Student: The target is a serine/threonine kinase protein from Cyanophyceae, possibly just one domain of it: MITLSLMNPAQGTSIRDWSFTEETVIRIGRAPDNEVVLLSSVVSRHHVELRRERAHWEIFSLGANGTFIDGEQVTDQAKLMDGATIRLAASGPIIQVKIDHP

The starting binder is a nanobody: QVQLVESGGGLVQAGDSLRLSCAASGRILSDNLFGWFRQALGKEREFVAVILWGAGDTYYTDSVKGRFTISRDNAKNTVYLQMNSLKPEDTAVYYCARDGGGGFYTGENENLYAYWGQGTQVTVSS

Predicted starting complex, target first:
């Protein structure tokens, strides 16, 4: 199971959570066809794709304004670790990642 | 000062269409969210649709997808809800709402909206 939490930067609390148990591809972006829809002008319509790779998750950065994991920009793809913080664009939404193993 | 005024509600028959308008005053920023909510008699207010003002991207509750369209007109500072193929279940007071600019990115939670209109009644008879 992977849980994605949209964070309130002012309060440090979660605004909304999404949990996925069976999905192997999770898309994040401004367009309504994403699994996680984030309505912001700095977020691309299809900004991030998370893919399950057997025992771990990978993150693919697709958005024009970039994707940052724990403050470092992803060039193309990266391994996604439990407890990682994803930011879409340098000033955009912050997603906290929780990866639970069954 | 942000004020929201809804109009366009009324009594119609099942299968009819209506267009609601929400005239907004004050400065509107590109990352502002505008939502439509509705409250049927005896029920809690529920999310209907949201639009991102600048980019125009939209999101809908499942029960209205394909029938309702939210849109905006930048020049008129106005948000619309085009409601097609209306059903008796759509009977409610419809409210327009705007966020306070806090960067919340999702529009389904009514608690994230700072400004609300007075509401307009839509009644759909069978």
């Amino acid at each position: 199971m992977i849980t994605l939490s949209l964070m309130n930067p002012a309060q440090g609390t979660s605004i909304r959570d999404w949990s996925f148990t069976e999905e192997t591809v999770i898309r994040i972006g401004r367009a309504p066809d994403n699994e996680v829809v984030l309505l912001s002008s700095v977020v691309s319509r299809h900004h991030v794709e998370l893919r399950r790779e057997r025992a771990h998750w990978e993150i693919f950065s697709l958005g024009a304004n970039g994707t940052f994991i724990d403050g470092e920009q992803v060039t193309d793809q990266a391994k996604l670790m439990d407890g990682a913080t994803i930011r879409l664009a340098a000033s955009g939404p912050i997603i906290q990642v929780k990866i639970d193993h069954p | 000062q942000v004020q929201l005024v809804e109009s366009g509600g009324g009594l119609v028959q099942a299968g009819d269409s209506l267009r609601l308008s929400c005239a907004a005053s004050g400065r509107i920023l590109s990352d502002n969210l505008f939502g439509w909510f509705r409250q049927a008699l005896g029920k809690e207010r529920e999310f209907v649709a949201v639009i991102l003002w600048g980019a125009g991207d939209t999101y809908y509750t499942d029960s209205v997808k394909g029938r309702f369209t939210i849109s905006r007109d930048n020049a008129k500072n106005t948000v619309y809800l085009q409601m097609n193929s209306l059903k008796p279940e759509d009977t409610a007071v419809y409210y327009c709402a705007r966020d306070g600019g806090g960067g919340f990115y999702t529009g389904e939670n009514e608690n994230l909206y700072a400004y609300w209109g007075q509401g307009t009644q839509v009644t759909v008879s069978s």

How does it sit on the target?

Tutor: The structures are modeled, so every effect on binding is a prediction rather than a measurement. Numbering runs sequentially along each chain. The binder's L33, V50 and L52 gather around the target's L39, with L52 also touching S40. In CDR1, D31 hydrogen-bonds to target S41. In CDR2, A55 touches target R30, D57 forms salt bridges with R30 and R45, and Y59 rests on V37. In CDR3, F104 meets target I15, T106 meets W18, and E108 pairs with R16, while Y105 lies among L6, L38, S40 and P93 and makes a backbone hydrogen bond with L39.

Student: Does the D57Q candidate retain less affinity for the target than the starting design?

Tutor: Yes, it is predicted to retain far less. Glutamine lacks the negative charge that pairs the binder's D57 with target R30 and R45, which is the likely cause. No reliable pose emerges, so its new contacts are unknown.

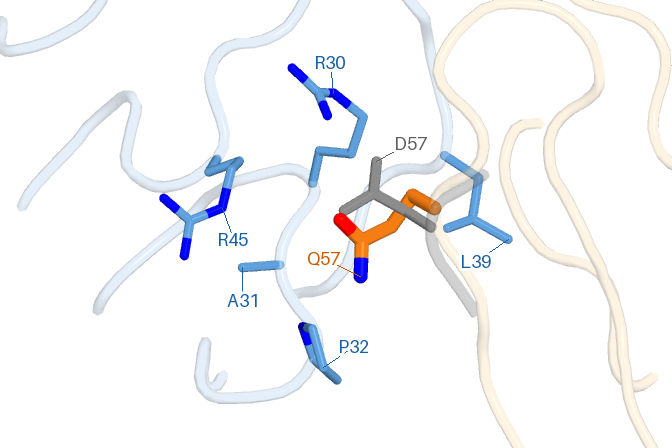
D57Q near target R30, L39 and R45, with the old side chain gray, the new one orange and target residues blue. Dashes in these pictures mark polar contacts in a single prediction; some don't hold up in repeat predictions, and the text doesn't count them.

Student: How would L52Y change the interaction?

Tutor: It would weaken it greatly, by prediction. The binder's leucine fits against target L39 and S40, and a tyrosine ring may be too bulky there, though the model finds no dependable placement to show it.

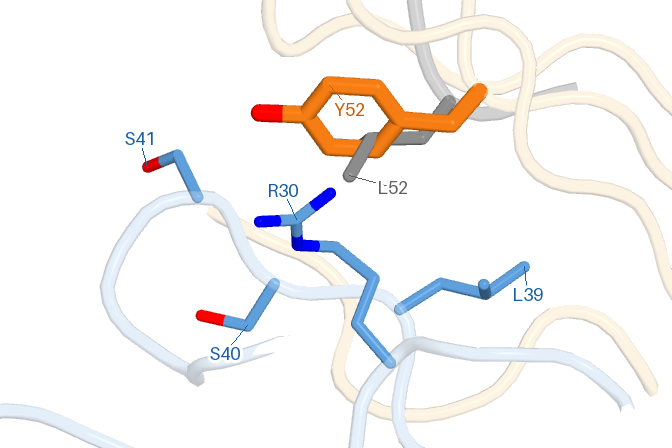
L52Y beside target R30, L39, S40 and S41.

Student: I'm thinking about T106V with N109L. Worth it?

Tutor: Probably, yes. A gain in binding is predicted. Valine keeps threonine's contact with target W18 and adds L6, while L109 leans on target R16, where asparagine had no steady partner. Both swaps replace polar groups with hydrocarbon, which plausibly suits these strands, but neither can be credited alone. This candidate becomes the parent sequence.

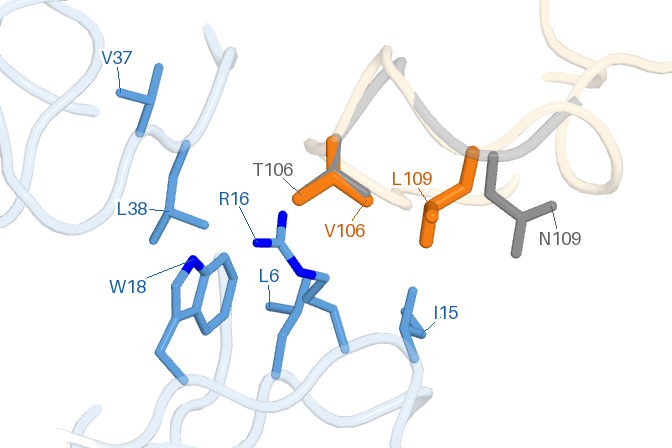
T106V and N109L with target residues including L6, R16 and W18.

Student: Before I put A55E on the order sheet, does it hurt binding?

Tutor: No, it is predicted to help. Alanine only touches target R30. Glutamate keeps that contact, adds a salt bridge to the same arginine and reaches S41. A further acid seems to suit this positive patch, and E55 joins the parent sequence.

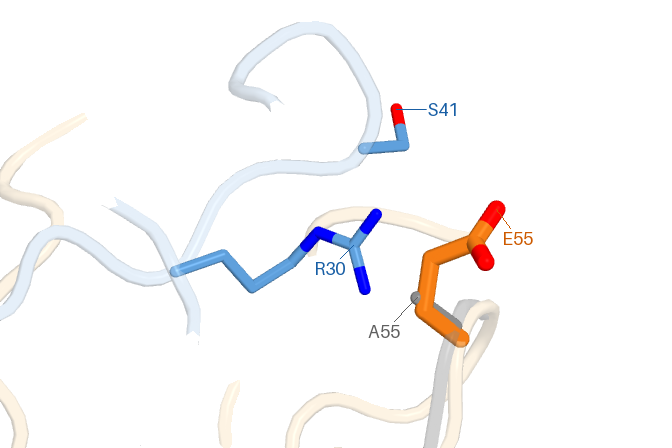
A55E next to target R30 and S41.

Student: Rate D57Q on this new parent sequence: helps, hurts, or neutral?

Tutor: It hurts badly in the prediction. Q57 touches target R30 and L39 and hydrogen-bonds to R45, but the aspartate's salt bridges are gone. So is a hydrogen bond that the parent's D31 now makes to target S40. Even with E55 nearby, a neutral amide appears a poor substitute.

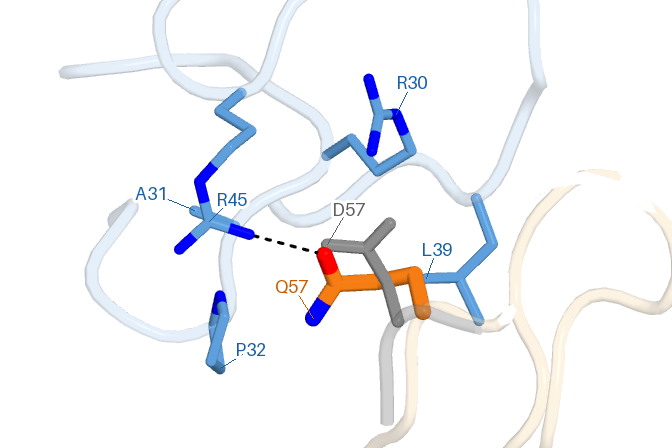
D57Q among target R30, A31, P32, L39 and R45.

Student: Does a candidate with D57F and Y59K retain less affinity than the parent sequence?

Tutor: Yes, far less is expected, and its pose is too uncertain to read. Phenylalanine cannot form salt bridges with target R30 and R45, and lysine puts a charge where tyrosine rests on V37. Losing D57 could be enough, so this says little about K59 itself.

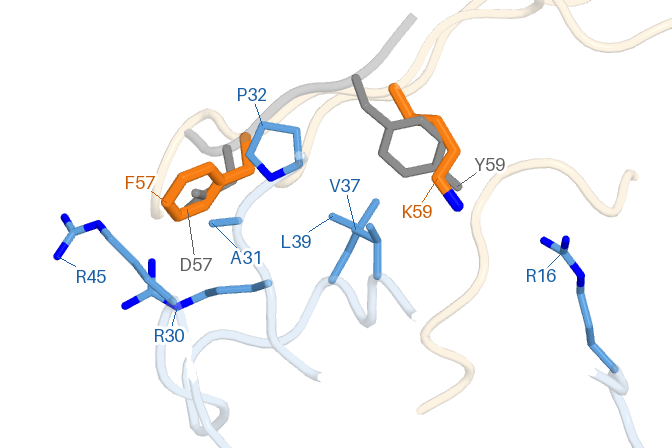
D57F and Y59K with target residues including R30, V37 and R45.

Student: How would L33M with Y105L change the interaction?

Tutor: The prediction is a much weaker one. M33 still touches target L39. L105 keeps the backbone hydrogen bond to L39 but gives up tyrosine's packing against L6, L38, S40 and P93, and the binder's D31 loses its bond to S40. I suspect the missing ring, though the swaps are not separated.

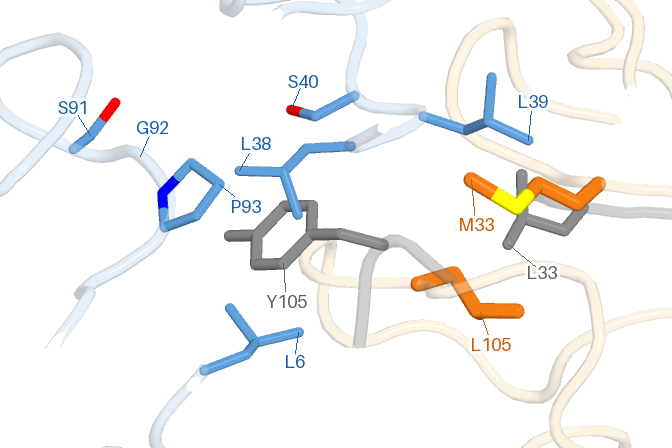
Y105L and L33M with target residues including L6, L38, L39, S40 and P93.

Student: What about L52E with D57E? Worth it?

Tutor: Probably not; binding is predicted to fall steeply, with no trustworthy pose. The parent's L52 lies against target R30, L39 and S40, and glutamate would bring charge to that partly hydrophobic spot. E57 keeps its charge but is longer, which might misalign it with R30 and R45. Either could be responsible.

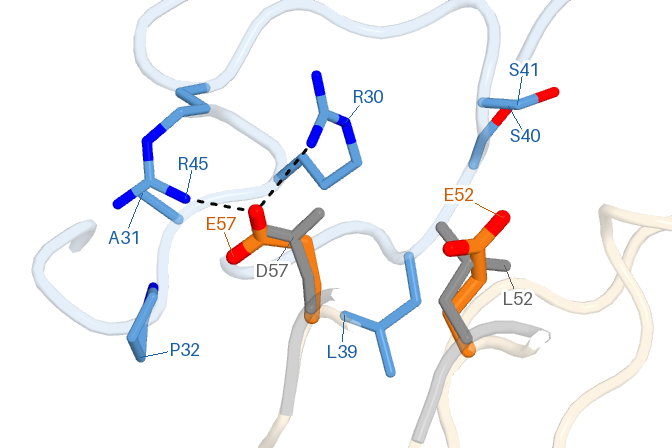
D57E and L52E with target residues including R30, L39, S40 and R45.

Student: Before I order Y59F with Y105R, does the pair hurt binding?

Tutor: Yes, predicted binding suffers heavily. F59 keeps target V37 and also touches R16 and L39. R105 has just a backbone hydrogen bond to S40, having lost tyrosine's packing and its bond to L39, and the binder's D31 no longer bonds to S40. The losses point toward position 105, without clearing F59.

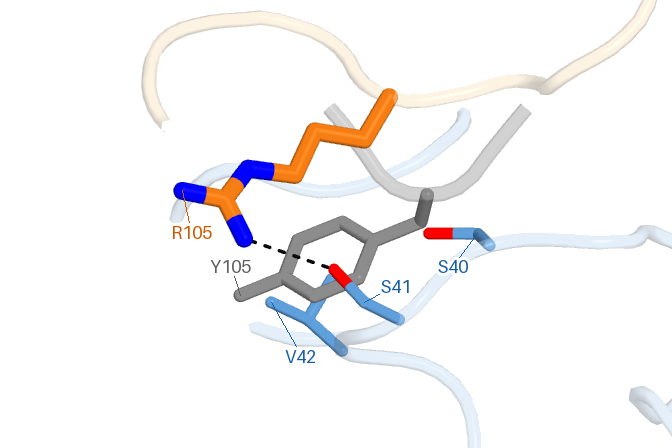
Y105R near target S40, S41 and V42, with the old binder laid onto the new pose.

Student: Rate L52W: helps, hurts, or neutral?

Tutor: It hurts, and the predicted loss is large. The model cannot settle on a pose. As with tyrosine, I infer that the space leucine fills between target R30, L39 and S40 cannot take so large a ring.

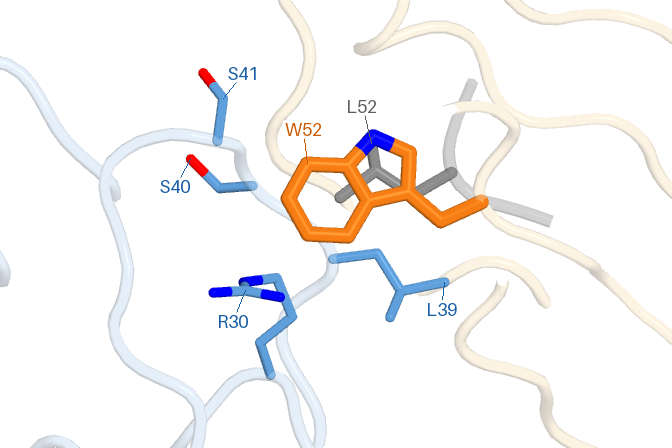
L52W beside target R30, L39, S40 and S41.

Student: Does the T58S candidate retain less affinity than the parent sequence?

Tutor: No, it is predicted to hold much more. Threonine and serine both only graze target P32, and elsewhere the binder's L109 gains contact with target I15. Those contacts don't explain so large a gain. S58 is carried into the parent sequence.

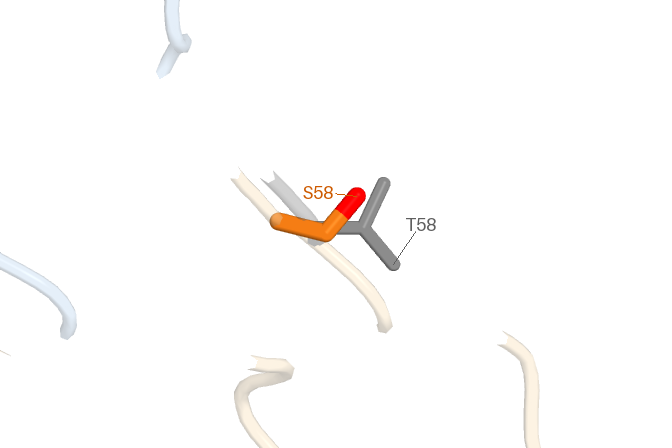
T58S, with no target residue close enough to be drawn.

Student: How would L52E with E108D change the interaction?

Tutor: It is expected to weaken it sharply. E52 keeps target L39 but loses R30 and S40, and the binder's D31 also lets go of S40. D108 preserves the salt bridge to target R16, so the swap at 52 is the likelier cause, though it isn't isolated.

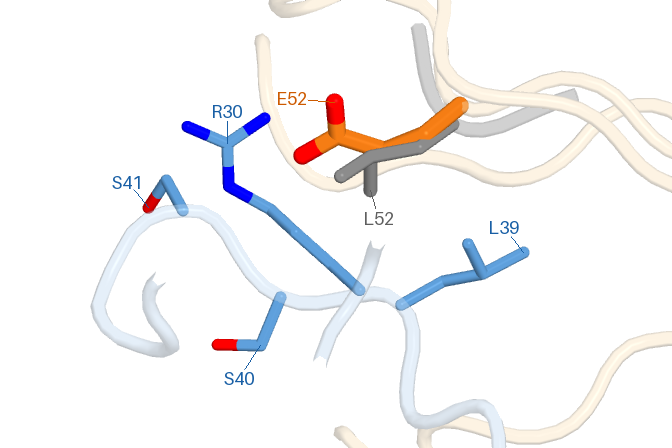
L52E near target R30, L39, S40 and S41.

Student: I'm considering V106W. Worth it?

Tutor: Probably not; a large drop in binding is predicted. Tryptophan keeps target W18 but trades L6 for R16. The binder's F104 gains target N8 and Y105 gains packing with L39, yet E108 loses its salt bridge to R16, L109 leaves I15, and D31 stops resting against S40. The big ring seems to displace its neighbors.

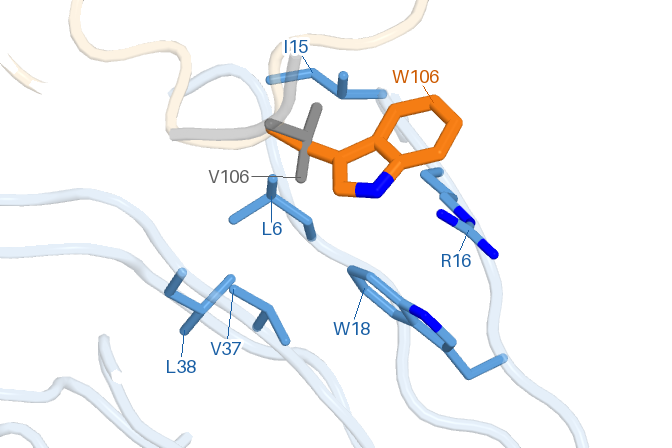
V106W with target residues including L6, I15, R16 and W18.

Student: Before L52F goes on the order sheet, does it hurt?

Tutor: Yes, predicted binding suffers, though less severely than in the other candidates altered there. Phenylalanine keeps target R30, L39 and S40 and adds S41. However, the binder's D31 loses its hold on S40 and its hydrogen bond to the S41 backbone. The ring appears to gain contact by crowding out a polar neighbor.

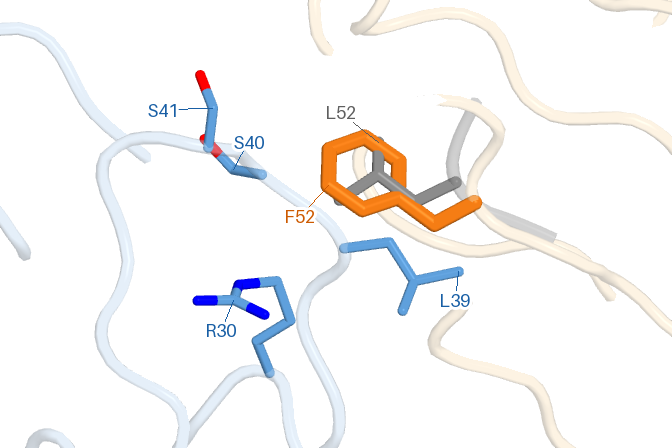
L52F beside target R30, L39, S40 and S41.

Student: Rate D31G with L33V: helps, hurts, or neutral?

Tutor: It hurts, according to the model. Glycine has no side chain to hydrogen-bond with target S40 and S41, and merely skims S41. The shorter valine hardly reaches L39, and the binder's V106 loses target L6. Both swaps remove contacts, so the blame can't be divided.

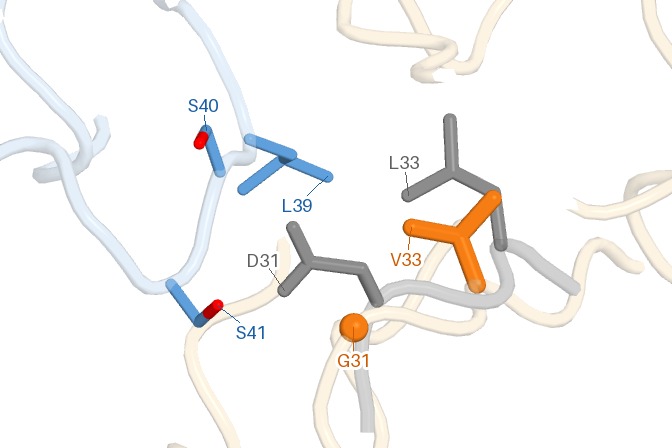
D31G and L33V near target L39, S40 and S41.

Student: Does the F104V candidate retain less affinity than the parent sequence?

Tutor: No, it is predicted to retain about the same. Phenylalanine rests on target I15, whereas valine only brushes L6, so that ring apparently contributes little. The parent sequence keeps F104.

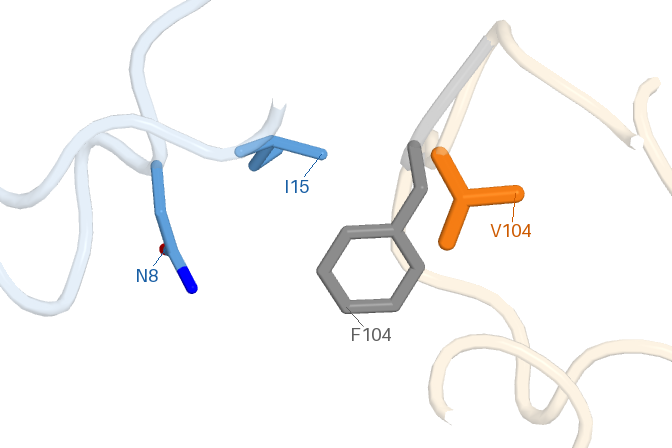
F104V near target N8 and I15.

Student: Which design comes out best overall?

Tutor: The one carrying A55E, T58S, T106V and N109L, which has a confidently modeled interface and is predicted to bind far better than the start: QVQLVESGGGLVQAGDSLRLSCAASGRILSDNLFGWFRQALGKEREFVAVILWGEGDSYYTDSVKGRFTISRDNAKNTVYLQMNSLKPEDTAVYYCARDGGGGFYVGELENLYAYWGQGTQVTVSS

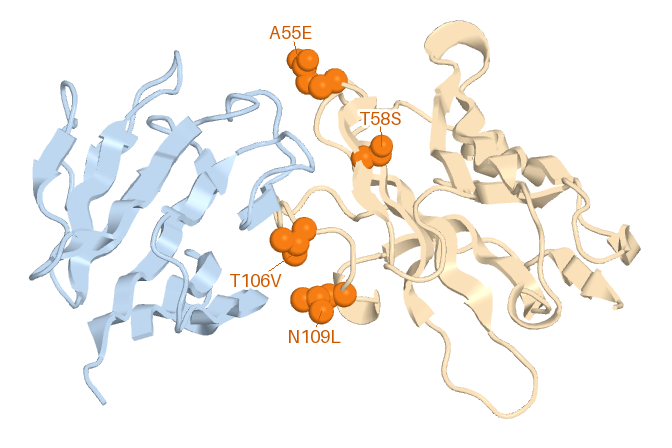
The final complex, with the target pale blue, the binder pale orange and side chains that differ from the start as orange spheres.

Student: So what does this target want from a binder?

Tutor: The predictions favor acids facing target R30 and R45, with aspartate at binder position 57 and glutamate at 55. They favor hydrophobic cover around target L39 from L33, V50, L52 and Y59, with D31 alongside bonding to the target's S40 and S41. In CDR3, they favor tyrosine at 105 against target L6, L38 and P93, and the pair V106 and L109 over L6, W18 and I15, while E108 pairs with R16. Serine is preferred at 58 for unclear reasons, and 104 tolerates valine.

They argue against neutralizing 57, putting aromatic rings at 52 or placing tryptophan at 106. On the less certain evidence of paired swaps, also avoid an acid at 52, leucine or arginine at 105, and shrinking 31 and 33 together.